# Mutations in a nanobody against a DUF2187 protein

The target was a DUF2187 domain-containing protein from Erysipelotrichaceae.

Target sequence: MLMNRFNLGDIVYFIANGYHIREATVIRTGSGFCTIKFNDNETPAGTRVRVSKLFHTKQEAEVVVEKAHNTLLY

Starting nanobody, numbered sequentially along the chain: QLQLVESGGGLVQAGGSLRLSCTASGSTYAMGWFRQGPGKEREFVASIIVSNGNTYYVDSVKGRFTISRDNAKNTLYLQMNSLKSEDTAVYYCAAIANSGSSRYDHWGKGTRVTVSS

A model of the two together, with the target as the first chain:
Amino acid sequence: MLMNRFNLGDIVYFIANGYHIREATVIRTGSGFCTIKFNDNETPAGTRVRVSKLFHTKQEAEVVVEKAHNTLLY
Amino acid sequence: QLQLVESGGGLVQAGGSLRLSCTASGSTYAMGWFRQGPGKEREFVASIIVSNGNTYYVDSVKGRFTISRDNAKNTLYLQMNSLKSEDTAVYYCAAIANSGSSRYDHWGKGTRVTVSS
């Protein structure tokens, strides 16, 4: 219903390398983009990504990975 | 139901320091501080991932504020140094109770911080 809208501080999920789901925190927002910082490392650098690449829940990201995986198996 | 109770707010002069506390009644996956200044929307200040202690800050508070947690007491802290008038706000403790959820879904009632010039 609503567009993929993210706020500062949100925990979000990003699909890396086509299948690897990483958890991150939104540290900056912009028109159509967010800067995220991955929760599994200590590097201070953020990663600027399109909002279309982010998911609100791990389950949503898992569905996308599973769908892509099934497509590639054929 | 998870309860969050903040304390430590008050009046402080610019350049001063203040430490906020937030006690959680149960386990949490992530905890954070948000604030709402006069006439403004609520904004993110800082957060911590409970399992590994990783911390995150909005740019405007980096180097001045430090988030930390005492796991034994289920207590979240925000050490605020070099306070500015722009830091005047109601500060809210927030938590994510379970992993896999993306939204802060548990909120305290807030503690008021006023920074005078």

All structures, and all judgments of whether a mutation strengthened, weakened or preserved binding, were computed rather than measured.

## The CDR loops and adjoining framework

The S47I/Y56P mutant, altered on either side of CDR2, was predicted to bind worse than the starting design and was dropped. Neither could be placed reliably on the target, so contacts offered no explanation. The starting design remained the reference, the best design so far, from which each new mutant was made.

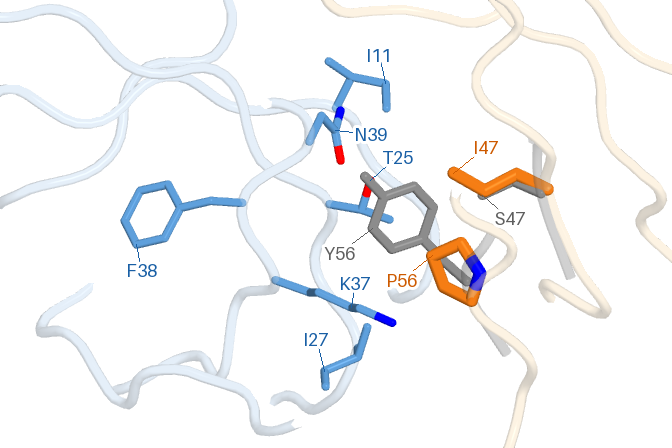
S47I and Y56P with target Ile11, Thr25, Lys37 and Asn39, showing old side chains in gray, new ones in orange and target residues in blue. These views use one predicted model apiece and draw its polar contacts as dashes; the text goes by what most predictions agree on, which may be fewer bonds.

Predicted affinity for the CDR3 mutant G100Q/S101G went down. The mutations moved a flexible glycine one place along the loop and introduced a long polar side chain. The binding mode again stayed unresolved, leaving the cause unknown.

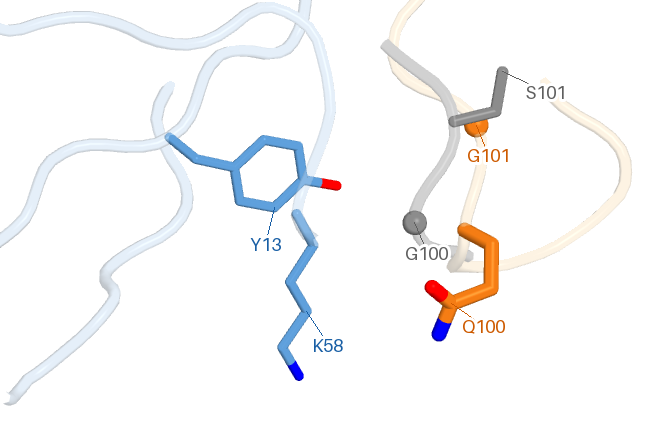
G100Q and S101G with target Tyr13 and Lys58.

For the mutant combining Y29H in CDR1 with I96K and S101T in CDR3, the prediction was stronger binding, and it became the reference. The nanobody now adopted a defined position. Its His29 lay against target Glu23 and hydrogen-bonded to it, a natural pairing of imidazole and carboxylate. Binder Lys96 rested on target Ile11, presumably through its hydrocarbon stem, while binder Thr101 only grazed target Tyr13, His56 and Thr57. The gain could not be assigned to any single mutation.

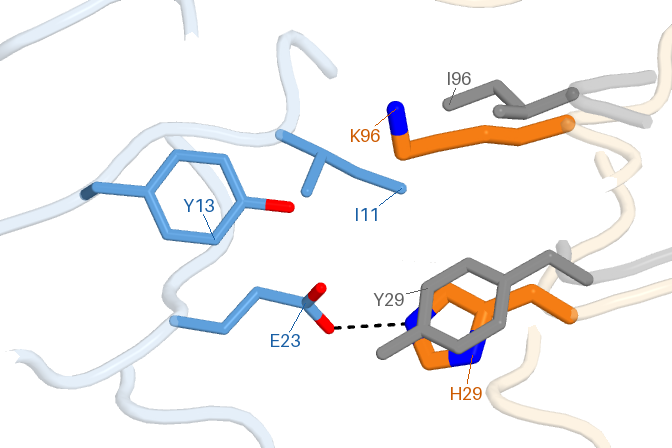
Y29H and I96K with target Ile11, Tyr13 and Glu23.

## The CDR3 tip and the CDR2 flank

With S99L and G100F, the nanobody was expected to grip the target far less well, and the reference was retained. Binder Ser99 had made only glancing contact with target Tyr13 and Glu23, but the backbone of binder Gly100 had hydrogen-bonded to target Tyr13 and to the backbone of target Lys58. The mutant had no dependable placement. Two bulky hydrophobic residues may have obstructed this close approach of the loop.

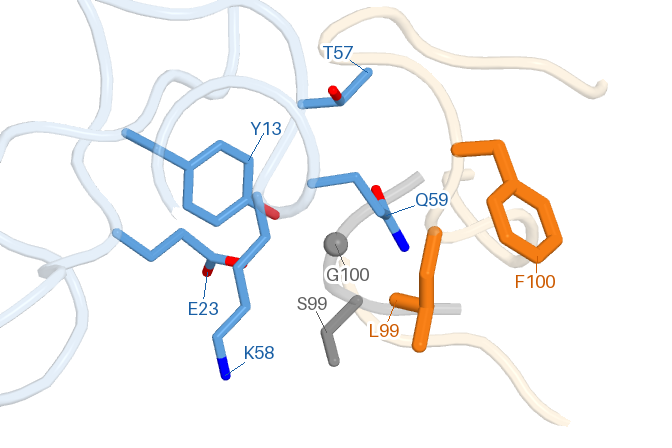
S99L and G100F, laid onto the reference pose, with target Tyr13, Glu23, Thr57 and Lys58.

The Y56H/G100D/R103Y mutant was discarded, with far weaker predicted binding and no settled orientation. In the reference, binder Tyr56 lay across target Thr25, Ile27, Lys37 and Asn39, hydrogen-bonding to the last. Binder Arg103 formed a salt bridge with target Asp10 and hydrogen bonds to target His56 and the target Arg5 backbone. Histidine offers less packing surface than tyrosine, tyrosine cannot replace arginine's charge, and aspartate restricts a backbone more than glycine does, so any of the three could have contributed.

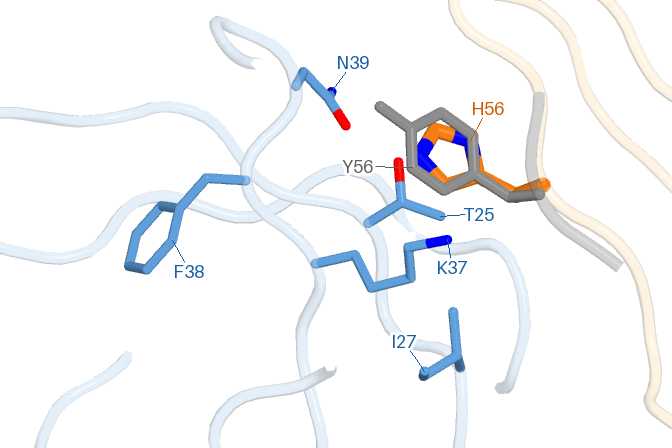
Y56H with target Thr25, Ile27, Lys37, Phe38 and Asn39.

Computed affinity for the T28S/T101G mutant rose, and it became the reference. Binder position 28, in CDR1, had no persistent contact with the target before or after. Binder Gly101 brushed target Tyr13 and His56, much as threonine had. These contacts did not account for the gain, although removing two β-branched side chains may have eased the loops into a suitable shape.

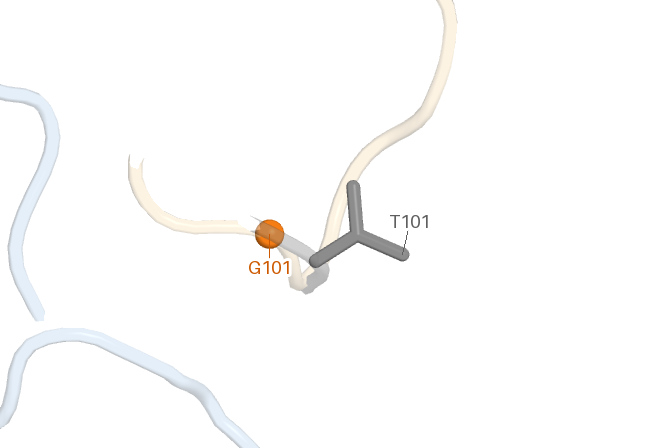
T101G, with no target residue close enough to be drawn.

For the H29R/G101Y mutant, the prediction was much weaker binding, and neither mutation was kept. Arginine might in principle have paired with target Glu23 in place of binder His29, but no reliable complex emerged. Its greater length, or a large ring at the lightly contacting binder position 101, may have been hard to accommodate.

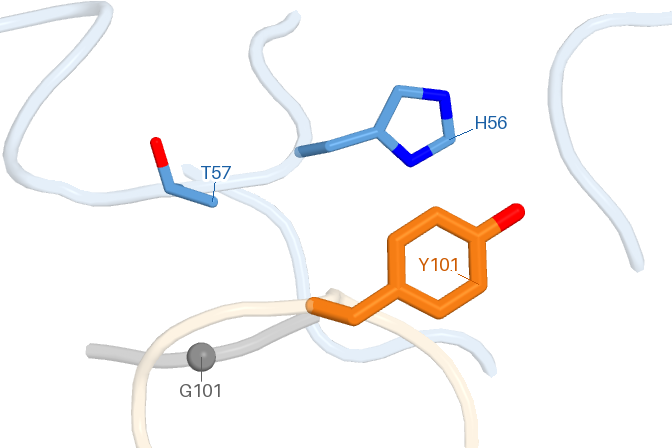
G101Y with target His56 and Thr57.

With Y56E and S102D, the modelled grip was far weaker, and the mutant was set aside. Binder Ser102 had only skimmed target Thr57, whereas binder Tyr56 had supplied broad packing and hydrogen bonds to target Asn39 and the target Phe38 backbone. The mutant's position was uncertain. Losing the ring and adding negative charge next to the salt bridge with target Asp10 were both plausible causes.

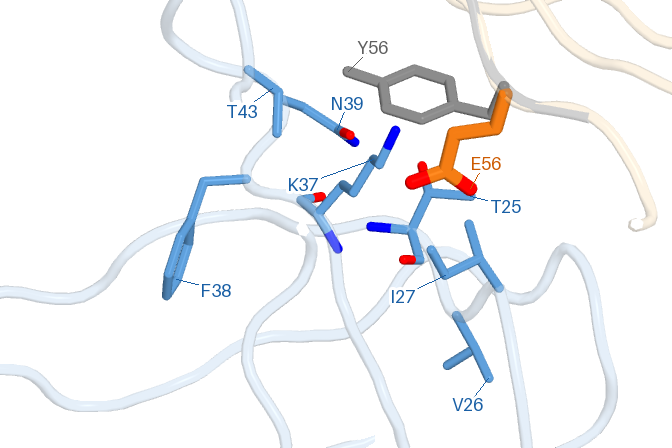
Y56E, laid onto the reference pose, with target Thr25, Ile27, Lys37 and Asn39.

## The sides of CDR3 and the neighboring loops

The K96G/A97V mutant was rejected, as it was predicted to bind far worse. Binder Gly96 lost the packing that lysine had made against target Ile11, while binder position 97 made no lasting contact as either alanine or valine. Removal of the lysine side chain was therefore the likelier cause.

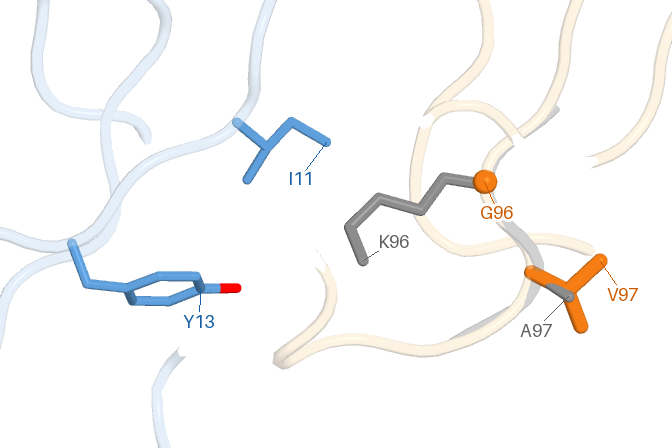
K96G and A97V with target Ile11 and Tyr13.

Predicted affinity for the N54H/Y56W mutant fell sharply, and the reference stood. Binder Asn54, in CDR2, had hydrogen-bonded to the backbones of target Asn39 and Asn41, beside the patch covered by binder Tyr56. The mutant could not be positioned with confidence. Tryptophan is larger than tyrosine and lacks its hydroxyl, and histidine presents its polar atoms differently from asparagine, so either may have disturbed this network.

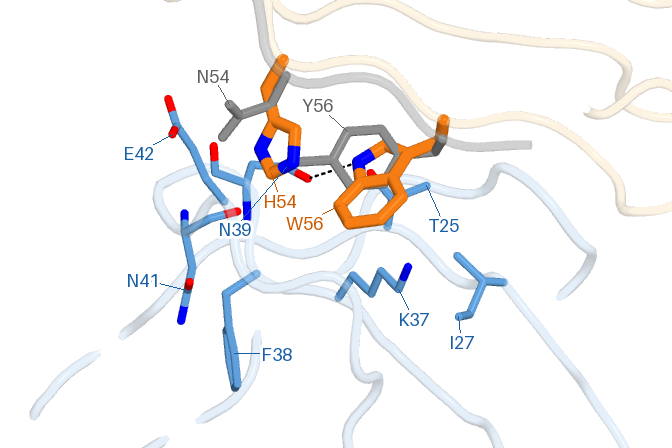
N54H and Y56W with target Thr25, Lys37, Phe38, Asn39 and Asn41.

The A97V/T101G reversal was tested as the A97V/G101T mutant, which was computed to bind better and became the reference. Binder Val97 had no stable target contact, and the restored Thr101 only brushed target His56 and Thr57. The main changes lay elsewhere. Binder Ser102 gained packing against target Asp10 and backbone-to-backbone hydrogen bonds with target Ile11 and His56. Meanwhile, the bonds from binder Asn54 to target Asn41 and from binder Gly100 to target Tyr13 disappeared.

Because β-branched residues favor extended backbones, the pair may have aligned CDR3 with the target strand. Neither could be credited alone, since Val97 had appeared in a much poorer mutant and Thr101 had been removed in an improved one.

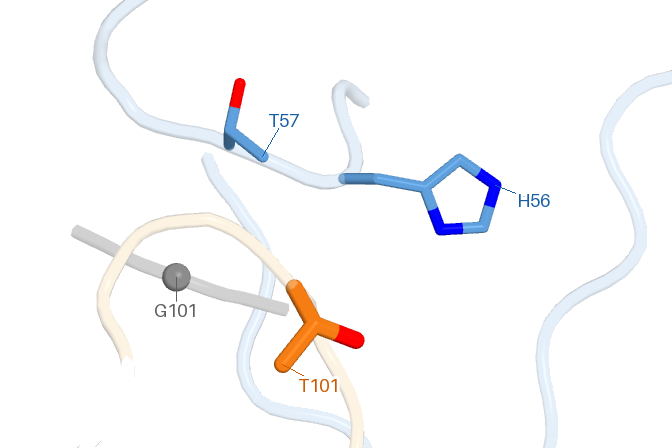
G101T with target His56 and Thr57.

With K96R and S102H, the nanobody was predicted to hold the target far less tightly, and it was not carried forward. No clear binding mode remained. Binder Ser102 had fitted closely against target Asp10, Ile11 and His56, where an imidazole may have been too large. Arginine preserved the charge of binder Lys96, but its broader end may have fitted poorly beside target Ile11.

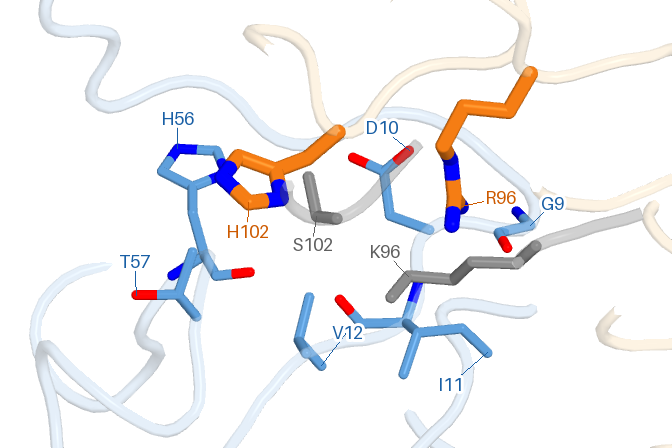
K96R and S102H with target Asp10, Ile11, Val12 and His56.

The H29Y/G100S mutant was dropped for weaker predicted binding. Binder Tyr29 retained the hydrogen bond and packing with target Glu23 and also reached target Ile11. Binder Ser100, like glycine, scarcely met target Thr57. The contacts did not explain the decline, and the added packing brought no net benefit.

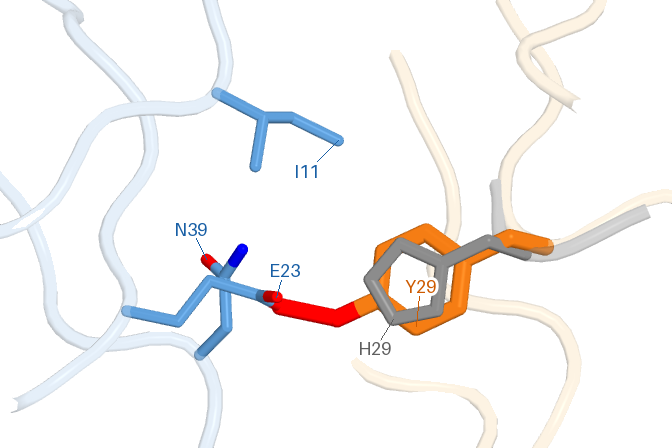
H29Y with target Ile11, Glu23 and Asn39.

## Around target Ile11, Asn39 and His56

Modelled affinity for the N52D/Y56W/K96L mutant dropped steeply, leaving the reference unchanged. Binder Asn52 had hydrogen-bonded to the backbone of target Asn39, and aspartate could not substitute if a donor was needed. The mutant, which had no well-defined placement, also replaced the lysine lying against target Ile11. Y56W had now featured in two large losses, although never alone.

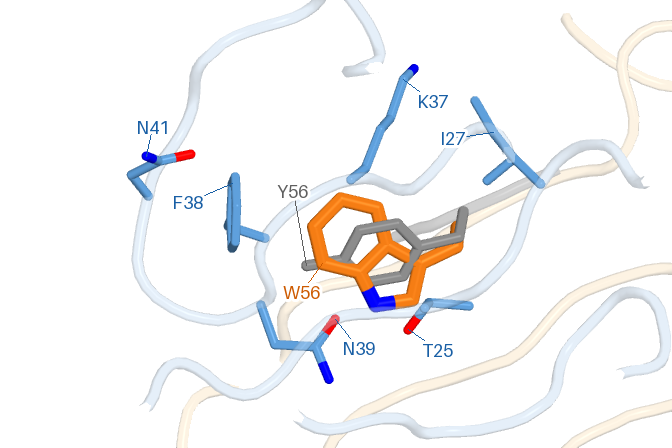
Y56W with target Thr25, Ile27, Lys37, Phe38 and Asn39.

For the CDR3 mutant K96M/Y104L, the calculations indicated far weaker binding, and it was discarded. In the reference, binder Lys96 packed against target Ile11, and binder Tyr104 lightly contacted target Gly9 and Ile11. Methionine would seem a good partner for isoleucine, yet the complex became poorly defined. The lysine's charge may have mattered, or the tyrosine ring may have supported the loop's own fold.

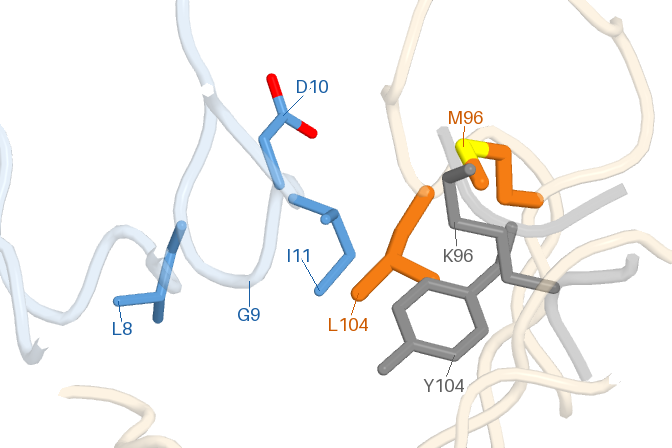
K96M and Y104L with target Leu8, Gly9, Asp10 and Ile11.

With Y56A and S102M, the predicted grip was about the same, so the reference was kept. Binder Ala56 contacted only target Thr25 and binder Met102 only target His56, and both positions lost their hydrogen bonds. Elsewhere, binder Asn54 gained packing against target Asn39, the backbone of binder Thr55 hydrogen-bonded to target Lys37, and binder Lys62 no longer sat near the like charge of that target lysine. These adjustments may have offset the losses. Neither original side chain was indispensable in this combination.

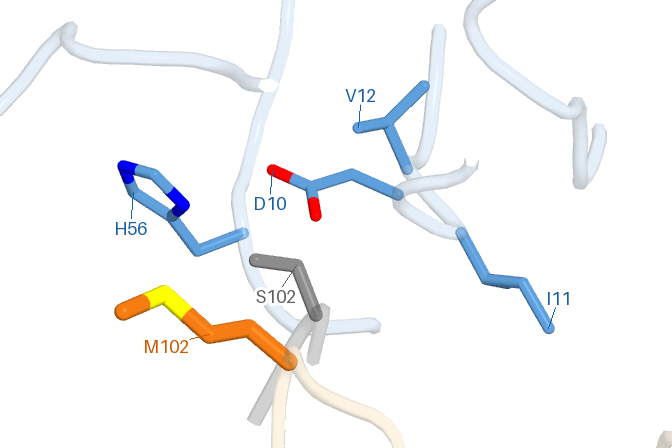
S102M with target Asp10, Ile11, Val12 and His56.

The S102M/Y104E mutant was rejected, with much weaker computed binding and no trustworthy placement. Methionine at binder position 102 had been tolerated alongside Y56A, so suspicion fell on Y104E, although it was not isolated. Binder Tyr104 had made little contact with target Gly9 and Ile11, but glutamate could have destabilized CDR3 or been repelled by target Asp10.

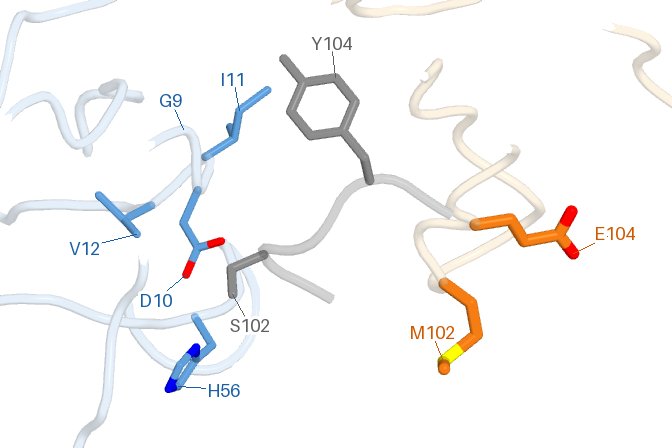
S102M and Y104E, laid onto the reference pose, with target Gly9, Asp10, Ile11 and His56.

Predicted affinity for the A30G/G100N mutant stayed about the same, and it was not adopted. In CDR1, binder Gly30 lost alanine's faint contact with target Ile11, while binder Tyr104 now packed against that residue. Binder Asn100 remained at the fringe of target Thr57, as glycine had, suggesting that this loop arrangement had room for a modest polar side chain.

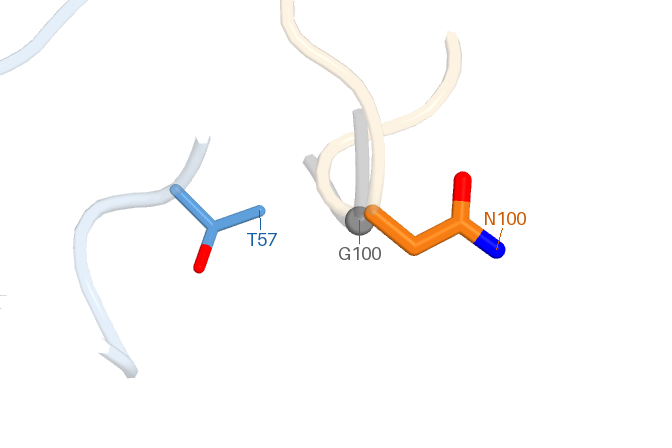
G100N with target Thr57.

## The interface as a whole

The best design was the reference established by A97V/G101T, which differed from the start by T28S, Y29H, I96K, A97V and S101T. It was predicted to bind far better than the starting nanobody, although its interface was modelled with only moderate confidence.

Final sequence: QLQLVESGGGLVQAGGSLRLSCTASGSSHAMGWFRQGPGKEREFVASIIVSNGNTYYVDSVKGRFTISRDNAKNTLYLQMNSLKSEDTAVYYCAAKVNSGTSRYDHWGKGTRVTVSS

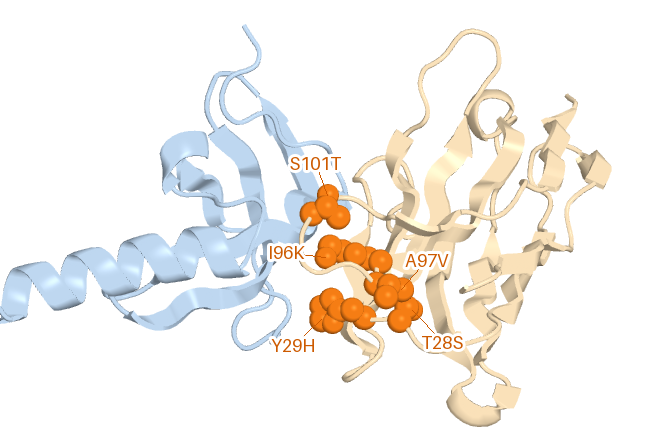
The final complex, with the target in pale blue, the binder in pale orange and side chains that differ from the start as orange spheres.

The predictions favored a binder that engaged two patches. At the first, CDR3 presented Lys96 to target Ile11, a small Ser102 whose backbone paired with target Ile11 and His56, and a positive Arg103 to target Asp10. The binder's β-branched Val97 and Thr101 appeared to support this arrangement together, and its His29 supplied a hydrogen-bonding ring for target Glu23.

At the second patch, the amides of binder Asn52 and Asn54 bonded to the backbone of target Asn39, binder Ile49 packed against the same residue, and binder Tyr56 covered target Thr25, Lys37 and Asn39. Binder Phe44 against target Leu8 and Gly9, and a salt bridge from binder Asp59 to target Arg28, extended the interface but were never varied. Nor was binder Lys62, a possible liability near the positive target Arg28 and Lys37.

The predictions disfavored mutants that replaced binder Lys96, Arg103 or Tyr104, altered the CDR2 asparagines, or put aromatic or acidic residues at binder positions 100 to 102. At binder position 56, proline, histidine, glutamate and tryptophan all accompanied losses, and only alanine, paired with S102M, was tolerated. Because every mutant carried several mutations, these preferences applied more firmly to the combinations than to individual residues.